# A two-helix minibinder against a Bacillales acyl-CoA hydrolase

The target, an acyl-CoA hydrolase from Bacillales: MRTIQAHLILPPDTNHHGTIFGGKVLAYIDEVAAITSMKYSGGNTVTVSIDSVDFLSPARVGDILELEGTVVYTGKTSLTVFVRVTAFQVETGESTLTTESFVTMVAVDEGGKPREVPQIVIETEEQRLLYEQVKLRRELKGK

The starting design, a 63-residue minibinder: GHKSKDDLEAEIFRKHFKKQAKLWAKLRKLRASVGATDEDYEEWFEEFRKAIREFWESEEELQ

Computed backbone of the complex, before any changes:
């Protein structure tokens, strides 16, 4: 399951230097992860972890911020959404990587209980690498 | 017994879901306000991180 969102960066979204607020980007990341996980699992989810890489380049007023969420790992009741964030410069047609994030979601039923999710099927080498990356991250956290 | 464990876990997740809903409502107000600053959004995200930490603390106590 893959979710794509795009946002035009406007002056109210930015600081005095015309750069989008970092907290706003993080909120978009969680929103994309929520949408992706809800569509994949067929119901409500809650965010239990956000692992973000540092912002690699700024996104500025007039840029189009693009977020792509993809399910890359599943446990029994949990799933990890990989969110790639790029800034598209309209004048040049170039895109730059702003950040990448791994967001861990847990699927819940109407009563708030964890519920099972469909298991990801790994079909490509890219999927395998991301799956193993998440598995390693979870093992290193120890919990 | 064991129903108590399942009920306690469900309550932890329900509480966390409610906290996230409140945080998203605060974010909507920030996004609608004129003059919101970097610090306002950073404070919002720190509350979000704190909610996640409290969720995990509750989960660890339940085992």
């Amino acid at each position: 399951m893959r979710t794509i969102q795009a946002h035009l960066i406007l002056p109210p979204d930015t600081n005095h230097h015309g750069t989008i607020f970092g907290g706003k980007v993080l909120a978009y990341i969680d929103e994309v992860a929520a949408i992706t996980s809800m569509k994949y699992s067929g119901g409500n989810t809650v965010t239990v972890s956000i692992d973000s890489v540092d912002f690699l380049s700024p996104a500025r007023v007039g840029d189009i911020l693009e977020l792509e969420g993809t399910v890359v790992y599943t446990g029994k009741t949990s799933l990890t959404v990989f969110v790639r964030v790029t800034a598209f410069q309209v004048e040049t047609g170039e895109s730059t990587l702003t950040t990448e994030s791994f967001v861990t979601m847990v699927a819940v039923d109407e009563g708030g209980k964890p519920r099972e999710v469909p298991q990801i099927v790994i079909e490509t080498e890219e999927q395998r690498l991301l799956y193993e990356q998440v598995k390693l991250r979870r093992e290193l956290k120890g919990k | 017994g064991h129903k108590s464990k399942d009920d306690l876990e469900a309550e932890i997740f329900r509480k966390h879901f409610k906290k996230q809903a409140k945080l998203w409502a605060k974010l909507r107000k920030l996004r609608a306000s004129v003059g919101a600053t970097d610090e306002d959004y950073e404070e919002w995200f720190e509350e979000f991180r704190k909610a996640i930490r409290e969720f995990w603390e509750s989960e660890e106590e339940l085992q």

The site on the target includes a helical stretch from Gly22 to Ala34, a neighboring strand from Val46 to Ile50, and a patch formed by Val106, Val108 and the loop from Gly111 to Pro114. Both binder helices lie against it. All structures here are computed, so every effect on binding is a prediction and none is a measurement.

Each candidate is made from the best design so far and compared with it. Replaced residues always belong to the binder, and the residues they touch belong to the target.

## Around the target's Asp30 and Phe21

Binder Trp24, in the first helix, lies against target Asp30 and Glu31 and hydrogen-bonds to Asp30. Does Trp24 to Arg bring about stronger predicted binding?

Result: Yes, much stronger, and Arg24 is carried forward. It forms a salt bridge with Asp30 and a hydrogen bond to Thr47. A positive side chain probably suits this acidic spot better than a neutral ring.

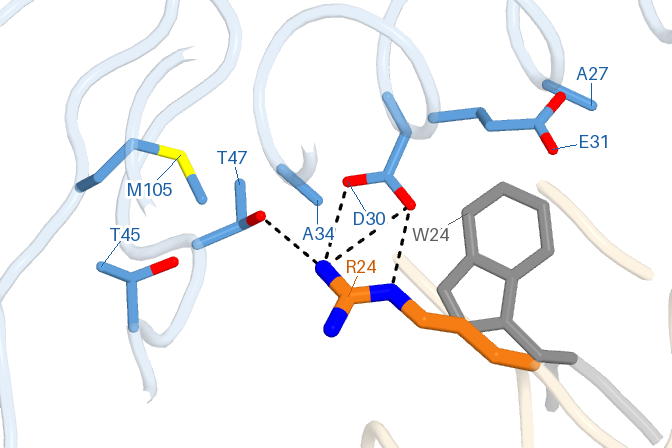
Trp24 to Arg near target Asp30, Glu31 and Thr47, with the old side chain gray, the new one orange and target residues blue. Only one of the repeated predictions is pictured each time, with dashes for its possible hydrogen bonds; only those that persist from model to model count as bonds in the text.

Take Arg24 to Glu, Asp38 to Val and Ile52 to Val together. Arg24 pairs with Asp30, while in the second helix Asp38 rests on Phe21 and Ile52 on Val48. Does this candidate outperform the best design so far?

Result: No, it is predicted to underperform badly, with no reliable placement on the target. Glu24 would put like charges together at Asp30, a plausible cause, though the other replacements may contribute.

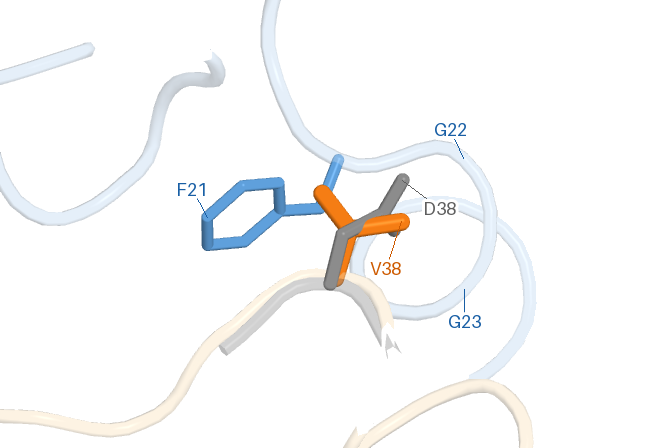
Asp38 to Val, overlaid on the earlier design's pose beside target Phe21, Gly22 and Gly23.

## Along the target's strand and its flanks

Phe17 touches Asn44, Val46 and Val108. Gln20 lies over Val46 and Thr47 and bonds to the Thr47 backbone, while Glu42 has no lasting contact. With Phe17 to Val, Gln20 to Asn and Glu42 to Gln, which way would binding move?

Result: Sharply downward, most likely, and the modeled complex becomes uncertain. The shorter Asn may fail to reach the strand, but this candidate cannot separate the replacements.

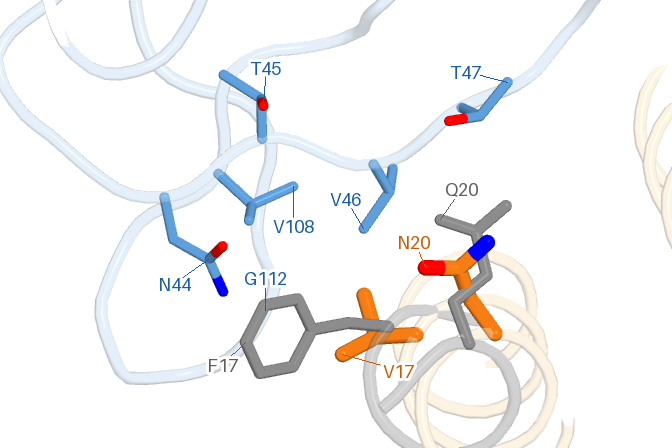
Phe17 to Val and Gln20 to Asn near target Asn44, Val46, Thr47 and Val108.

Asp38 sits on Phe21, Phe48 covers Asp30, Thr47 and Ile50, and Trp56 touches Val48 and bonds to its backbone. Do Asp38 to Phe, Phe48 to Asn and Trp56 to Leu strengthen binding?

Result: No, predicted binding weakens greatly, and no convincing pose emerges. Asn48 offers less nonpolar surface and Leu56 has no side-chain hydrogen-bond donor, so several losses may add up.

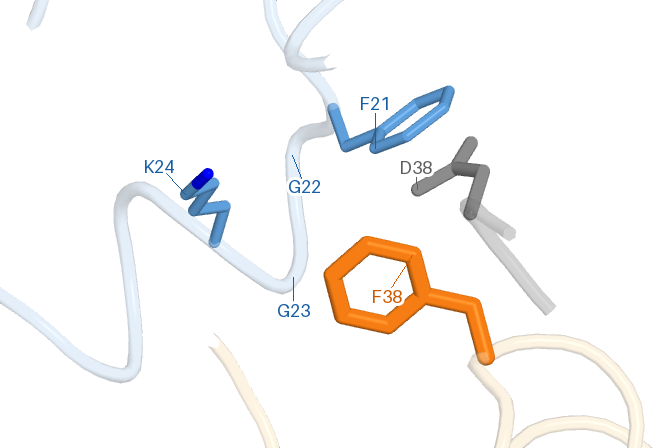
Asp38 to Phe, superposed on the earlier design's pose near target Phe21 through Lys24.

Consider Gln20 to Leu, Phe45 to Leu and Glu60 to Asp. Gln20 bonds to the Thr47 backbone, Phe45 touches Leu26 and Ile50, and Glu60 has no regular partner. Does this candidate bind better?

Result: No, it fares far worse in the prediction. Leu20 still touches Val46 and Thr47 but loses the hydrogen bond, and Leu45 keeps Leu26 but misses Ile50. Either loss could matter.

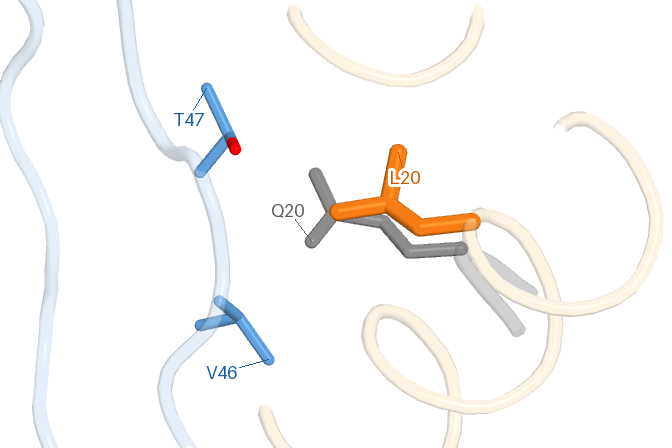
Gln20 to Leu beside target Val46 and Thr47.

Phe13 nestles against Val46, Val106 and Pro114, Arg28 has no stable contact, and Trp56 bonds to the Val48 backbone. Where would Phe13 to Tyr, Arg28 to Gln and Trp56 to His take binding?

Result: Upward, most likely, and all three are kept. Tyr13 holds the same patch and also touches Val108, His56 preserves the backbone bond, and Gln28 makes no steady contact. Both new rings seem able to do the old jobs, though none of the replacements can claim the gain alone.

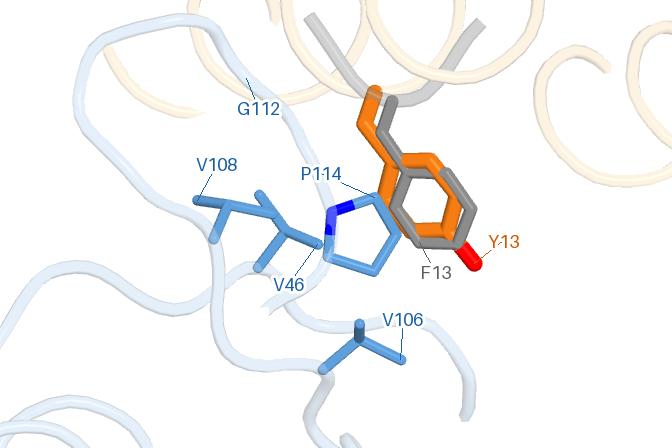
Phe13 to Tyr among target Val46, Val106, Val108 and Pro114.

## Between the target's helix and strand

Phe17 now touches Asn44 and Val46. Arg31 lies on Tyr28 and forms a salt bridge with Glu31, and Phe48 meets Asp30, Thr47 and Ile50. Do Phe17 to Ala, Arg31 to Tyr and Phe48 to Leu yield stronger binding?

Result: Yes, predicted binding is stronger, and the set is carried forward. Binder Tyr31 lies against target Lys24, Tyr28 and Glu31, hydrogen-bonding to the last. Ala17 only grazes Val46, and Leu48 retains just Asp30. Elsewhere, binder Gln20 gains a bond to Thr47, Gln28 bonds to Glu31, and Leu27 touches Glu31. The smaller side chains may let the helices settle closer, but the credit belongs to the set.

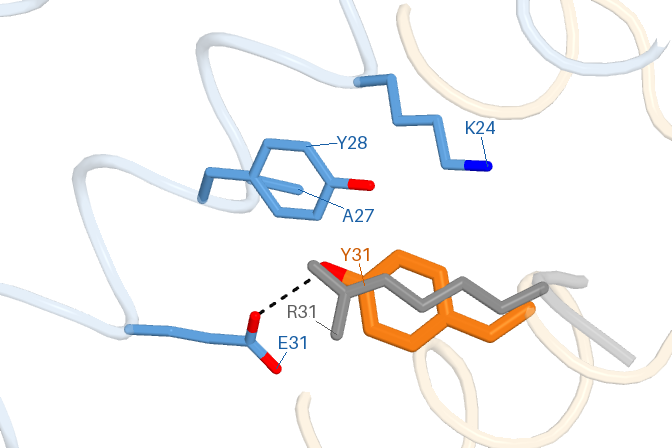
Arg31 to Tyr near target Lys24, Ala27, Tyr28 and Glu31.

Gln20 touches Val46 and bonds to both the backbone and side chain of Thr47. Does Gln20 to Asn, on its own, outperform the best design so far?

Result: No, it is computed to fall far behind, without a dependable pose. Asn has the same amide on a chain one carbon shorter. Together with the Leu20 candidate, this suggests that the position needs both polarity and reach.

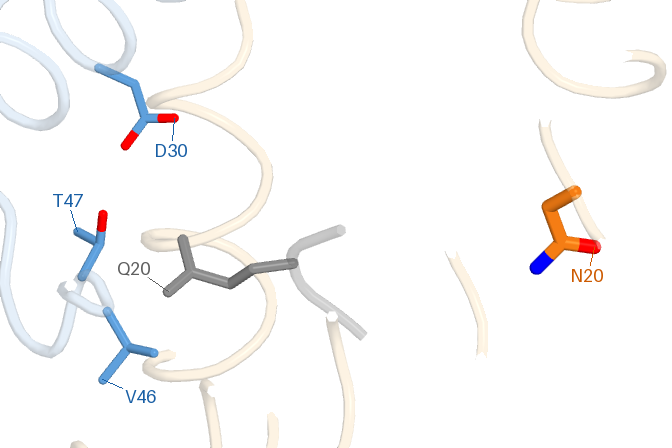
Gln20 to Asn, placed on the earlier design's pose near target Asp30, Val46 and Thr47.

Leu27 touches Ala27 and Glu31, Tyr41 covers Phe21, Gly23 and Lys24, and Ile52 rests on Thr47, Val48 and Ile50. Given Leu27 to Ile, Tyr41 to Lys and Ile52 to Ser, which way would binding go?

Result: Steeply downward, most likely, with the binder's position left unresolved. Lys41 would bring positive charge near target Lys24, and Ser52 would give up nonpolar contact with the strand. Their separate effects are unknown.

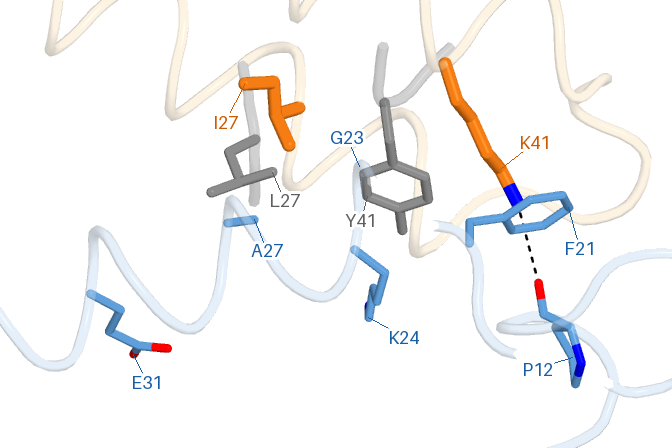
Tyr41 to Lys and Leu27 to Ile near target Phe21, Gly23, Lys24, Ala27 and Glu31.

Binder Tyr31 lies against Lys24 and Tyr28 and hydrogen-bonds to Glu31. Does Tyr31 to Phe bring stronger binding?

Result: No, predicted binding drops steeply, and no trustworthy pose is found. Only the hydroxyl is removed, which points to its bond with Glu31. The earlier Arg also offered that carboxylate a polar partner.

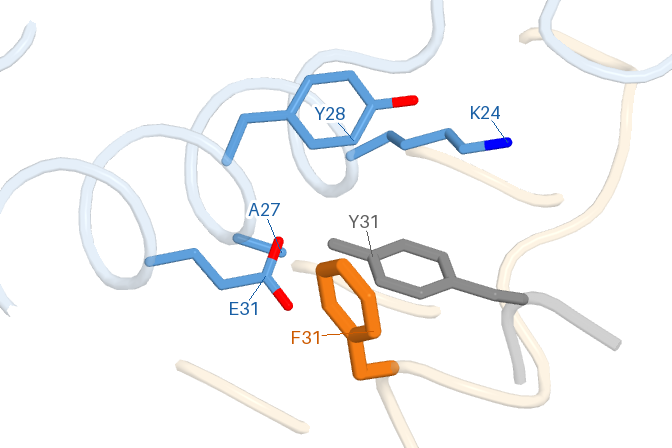
Tyr31 to Phe, set onto the earlier design's pose near target Lys24, Tyr28 and Glu31.

Leu48 touches only Asp30. Does the Leu48 to Ala candidate bind better?

Result: No, it is predicted to do far worse, and its placement is uncertain. Such limited contact hardly explains so large a drop. Leu may fill space at the interface or brace the binder's helices, as Phe could and as Ala or Asn would do poorly.

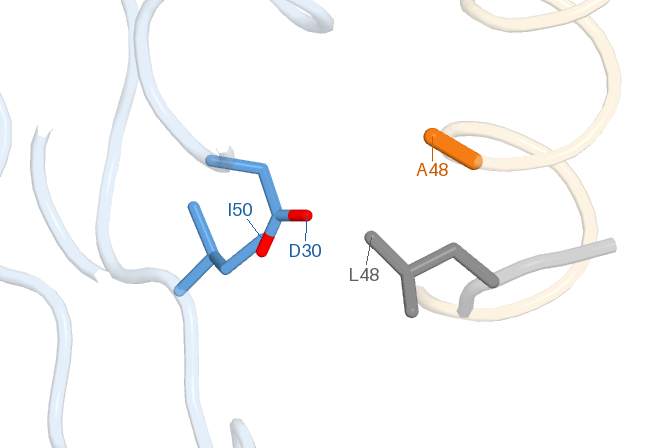
Leu48 to Ala, mapped onto the earlier design's pose near target Asp30 and Ile50.

## Around the rim of the site

Glu42, in the second helix, just brushes Gly23. With Glu42 to Arg, which direction would binding take?

Result: Upward, most likely, and Arg42 stays. It lies against Gly22, while binder Arg49 gains a hydrogen bond to the Ile50 backbone. The longer side chain may cover this edge better, but no salt bridge appears, and the contacts explain the gain only partly.

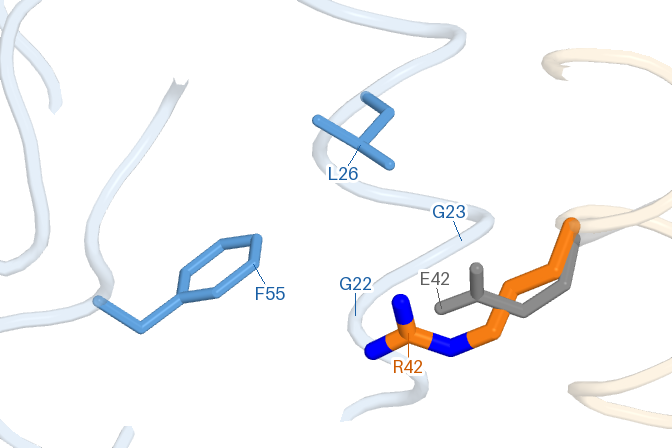
Glu42 to Arg near target Gly22, Gly23, Leu26 and Phe55.

Now combine Gln20 to Asn, Glu47 to Asp and Glu61 to Ala. Gln20 bonds to Thr47, and neither glutamate has a lasting contact. Does stronger binding follow?

Result: No, modeled binding weakens greatly and the binder shifts. Asn20 loses hold of the target, and binder Asp47 bonds to the Gly22 backbone. Binder Tyr31 no longer rests on Lys24 or Glu31, and Leu27 also leaves Glu31. Asn20 is the likeliest cause, given its effect alone.

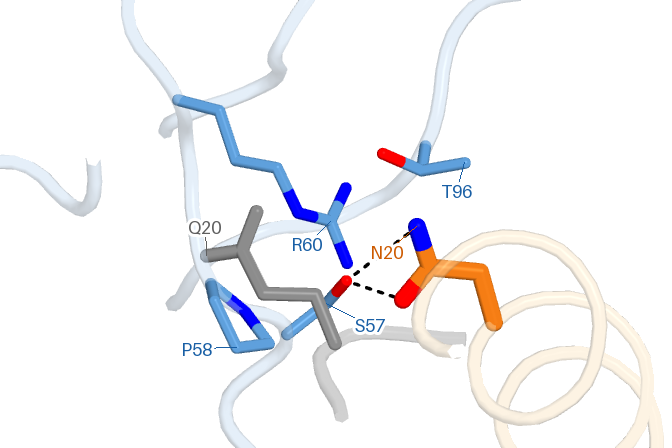
Gln20 to Asn, with the old binder laid onto the new pose, near target Ser57, Pro58, Arg60 and Thr96.

Ala10, early in the first helix, touches Lys113. Does the Ala10 to Gln candidate outperform the best design so far?

Result: No, they are predicted to perform alike, so Ala10 remains. Gln10 keeps the Lys113 contact and adds a bond to the Gly111 backbone. At an exposed edge, such a bond may merely replace one with water.

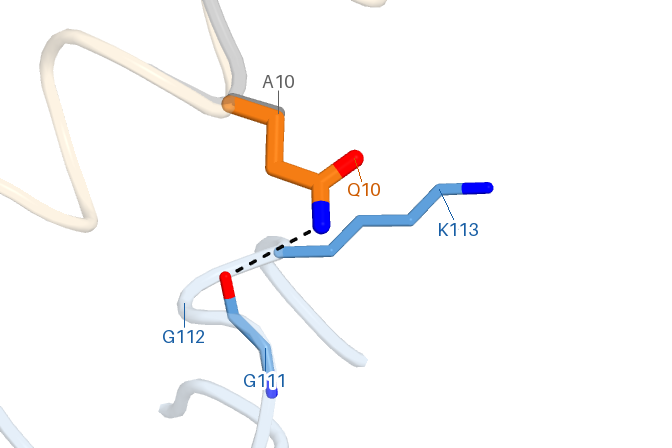
Ala10 to Gln beside target Gly111, Gly112 and Lys113.

Arg49 bonds to the backbone of Ile50. Where would Arg49 to Leu move binding?

Result: Probably nowhere; the prediction stays about flat and Arg49 is retained. Leu49 has no regular contact, so the bond seems dispensable and is unlikely to explain the gain from Arg42.

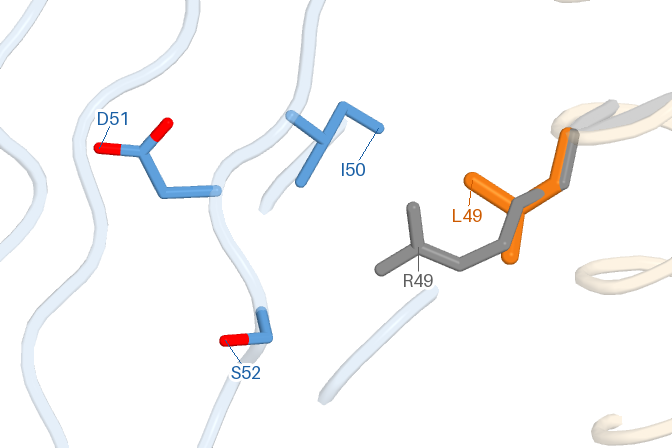
Arg49 to Leu near target Ile50, Asp51 and Ser52.

Ala10 touches Lys113, Asp38 rests on Phe21 and now bonds to the Gly22 and Gly23 backbone, and Phe45 meets Leu26 and Ile50. Do Ala10 to Gly, Asp38 to Leu and Phe45 to Tyr strengthen binding?

Result: No, predicted binding is much weaker, with no credible pose. Leu38 cannot accept hydrogen bonds from the start of the target's helix, Gly10 may loosen the binder's helix, and Tyr45 adds a hydroxyl beside nonpolar residues. Any could contribute.

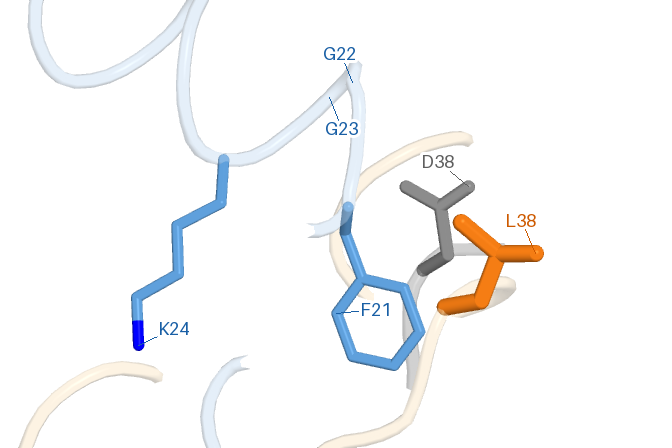
Asp38 to Leu near target Phe21, Gly22, Gly23 and Lys24.

## The interface as a whole

The best design overall is the candidate that introduced Arg42. It also carries Tyr13, Ala17, Arg24, Gln28, Tyr31, Leu48 and His56. It is predicted to bind far better than the start, and its interface is modeled with confidence.

Its sequence: GHKSKDDLEAEIYRKHAKKQAKLRAKLQKLYASVGATDEDYREWFEELRKAIREFHESEEELQ

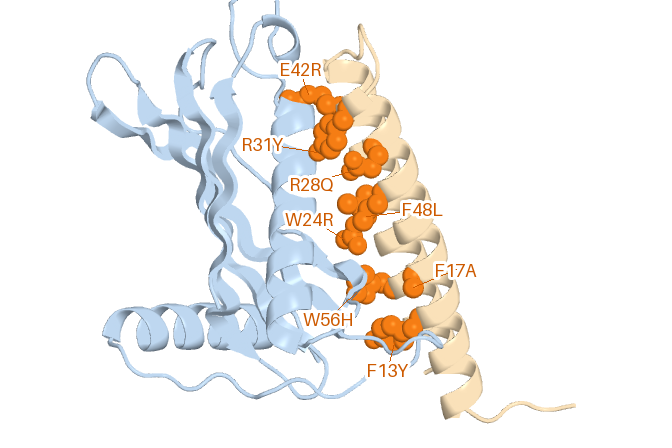
The whole final complex, with the target pale blue, the binder pale orange and side chains that differ from the start as orange spheres.

The predictions favor well-placed polar groups on the binder's first helix: Arg24 against target Asp30, the full length of Gln20 against Thr47, and the hydroxyl of Tyr31 against Glu31. On the second helix, they favor a sizable nonpolar residue such as Leu at binder position 48, and Arg over Glu at 42. Single replacements support each of these, and show that positions 10 and 49 have some latitude.

Less certainly, because they were only changed in groups, the predictions favor an aromatic binder residue 13 on the Val106 patch, Asp38 and Tyr41 near Phe21 and Gly23, nonpolar Phe45 and Ile52 toward Ile50, and a hydrogen-bond donor at 56 for the Val48 backbone. They disfavor shortening Gln20, stripping the hydroxyl from Tyr31 or shrinking Leu48 to Ala, and probably also an acid at binder position 24 or a nonpolar residue at 38.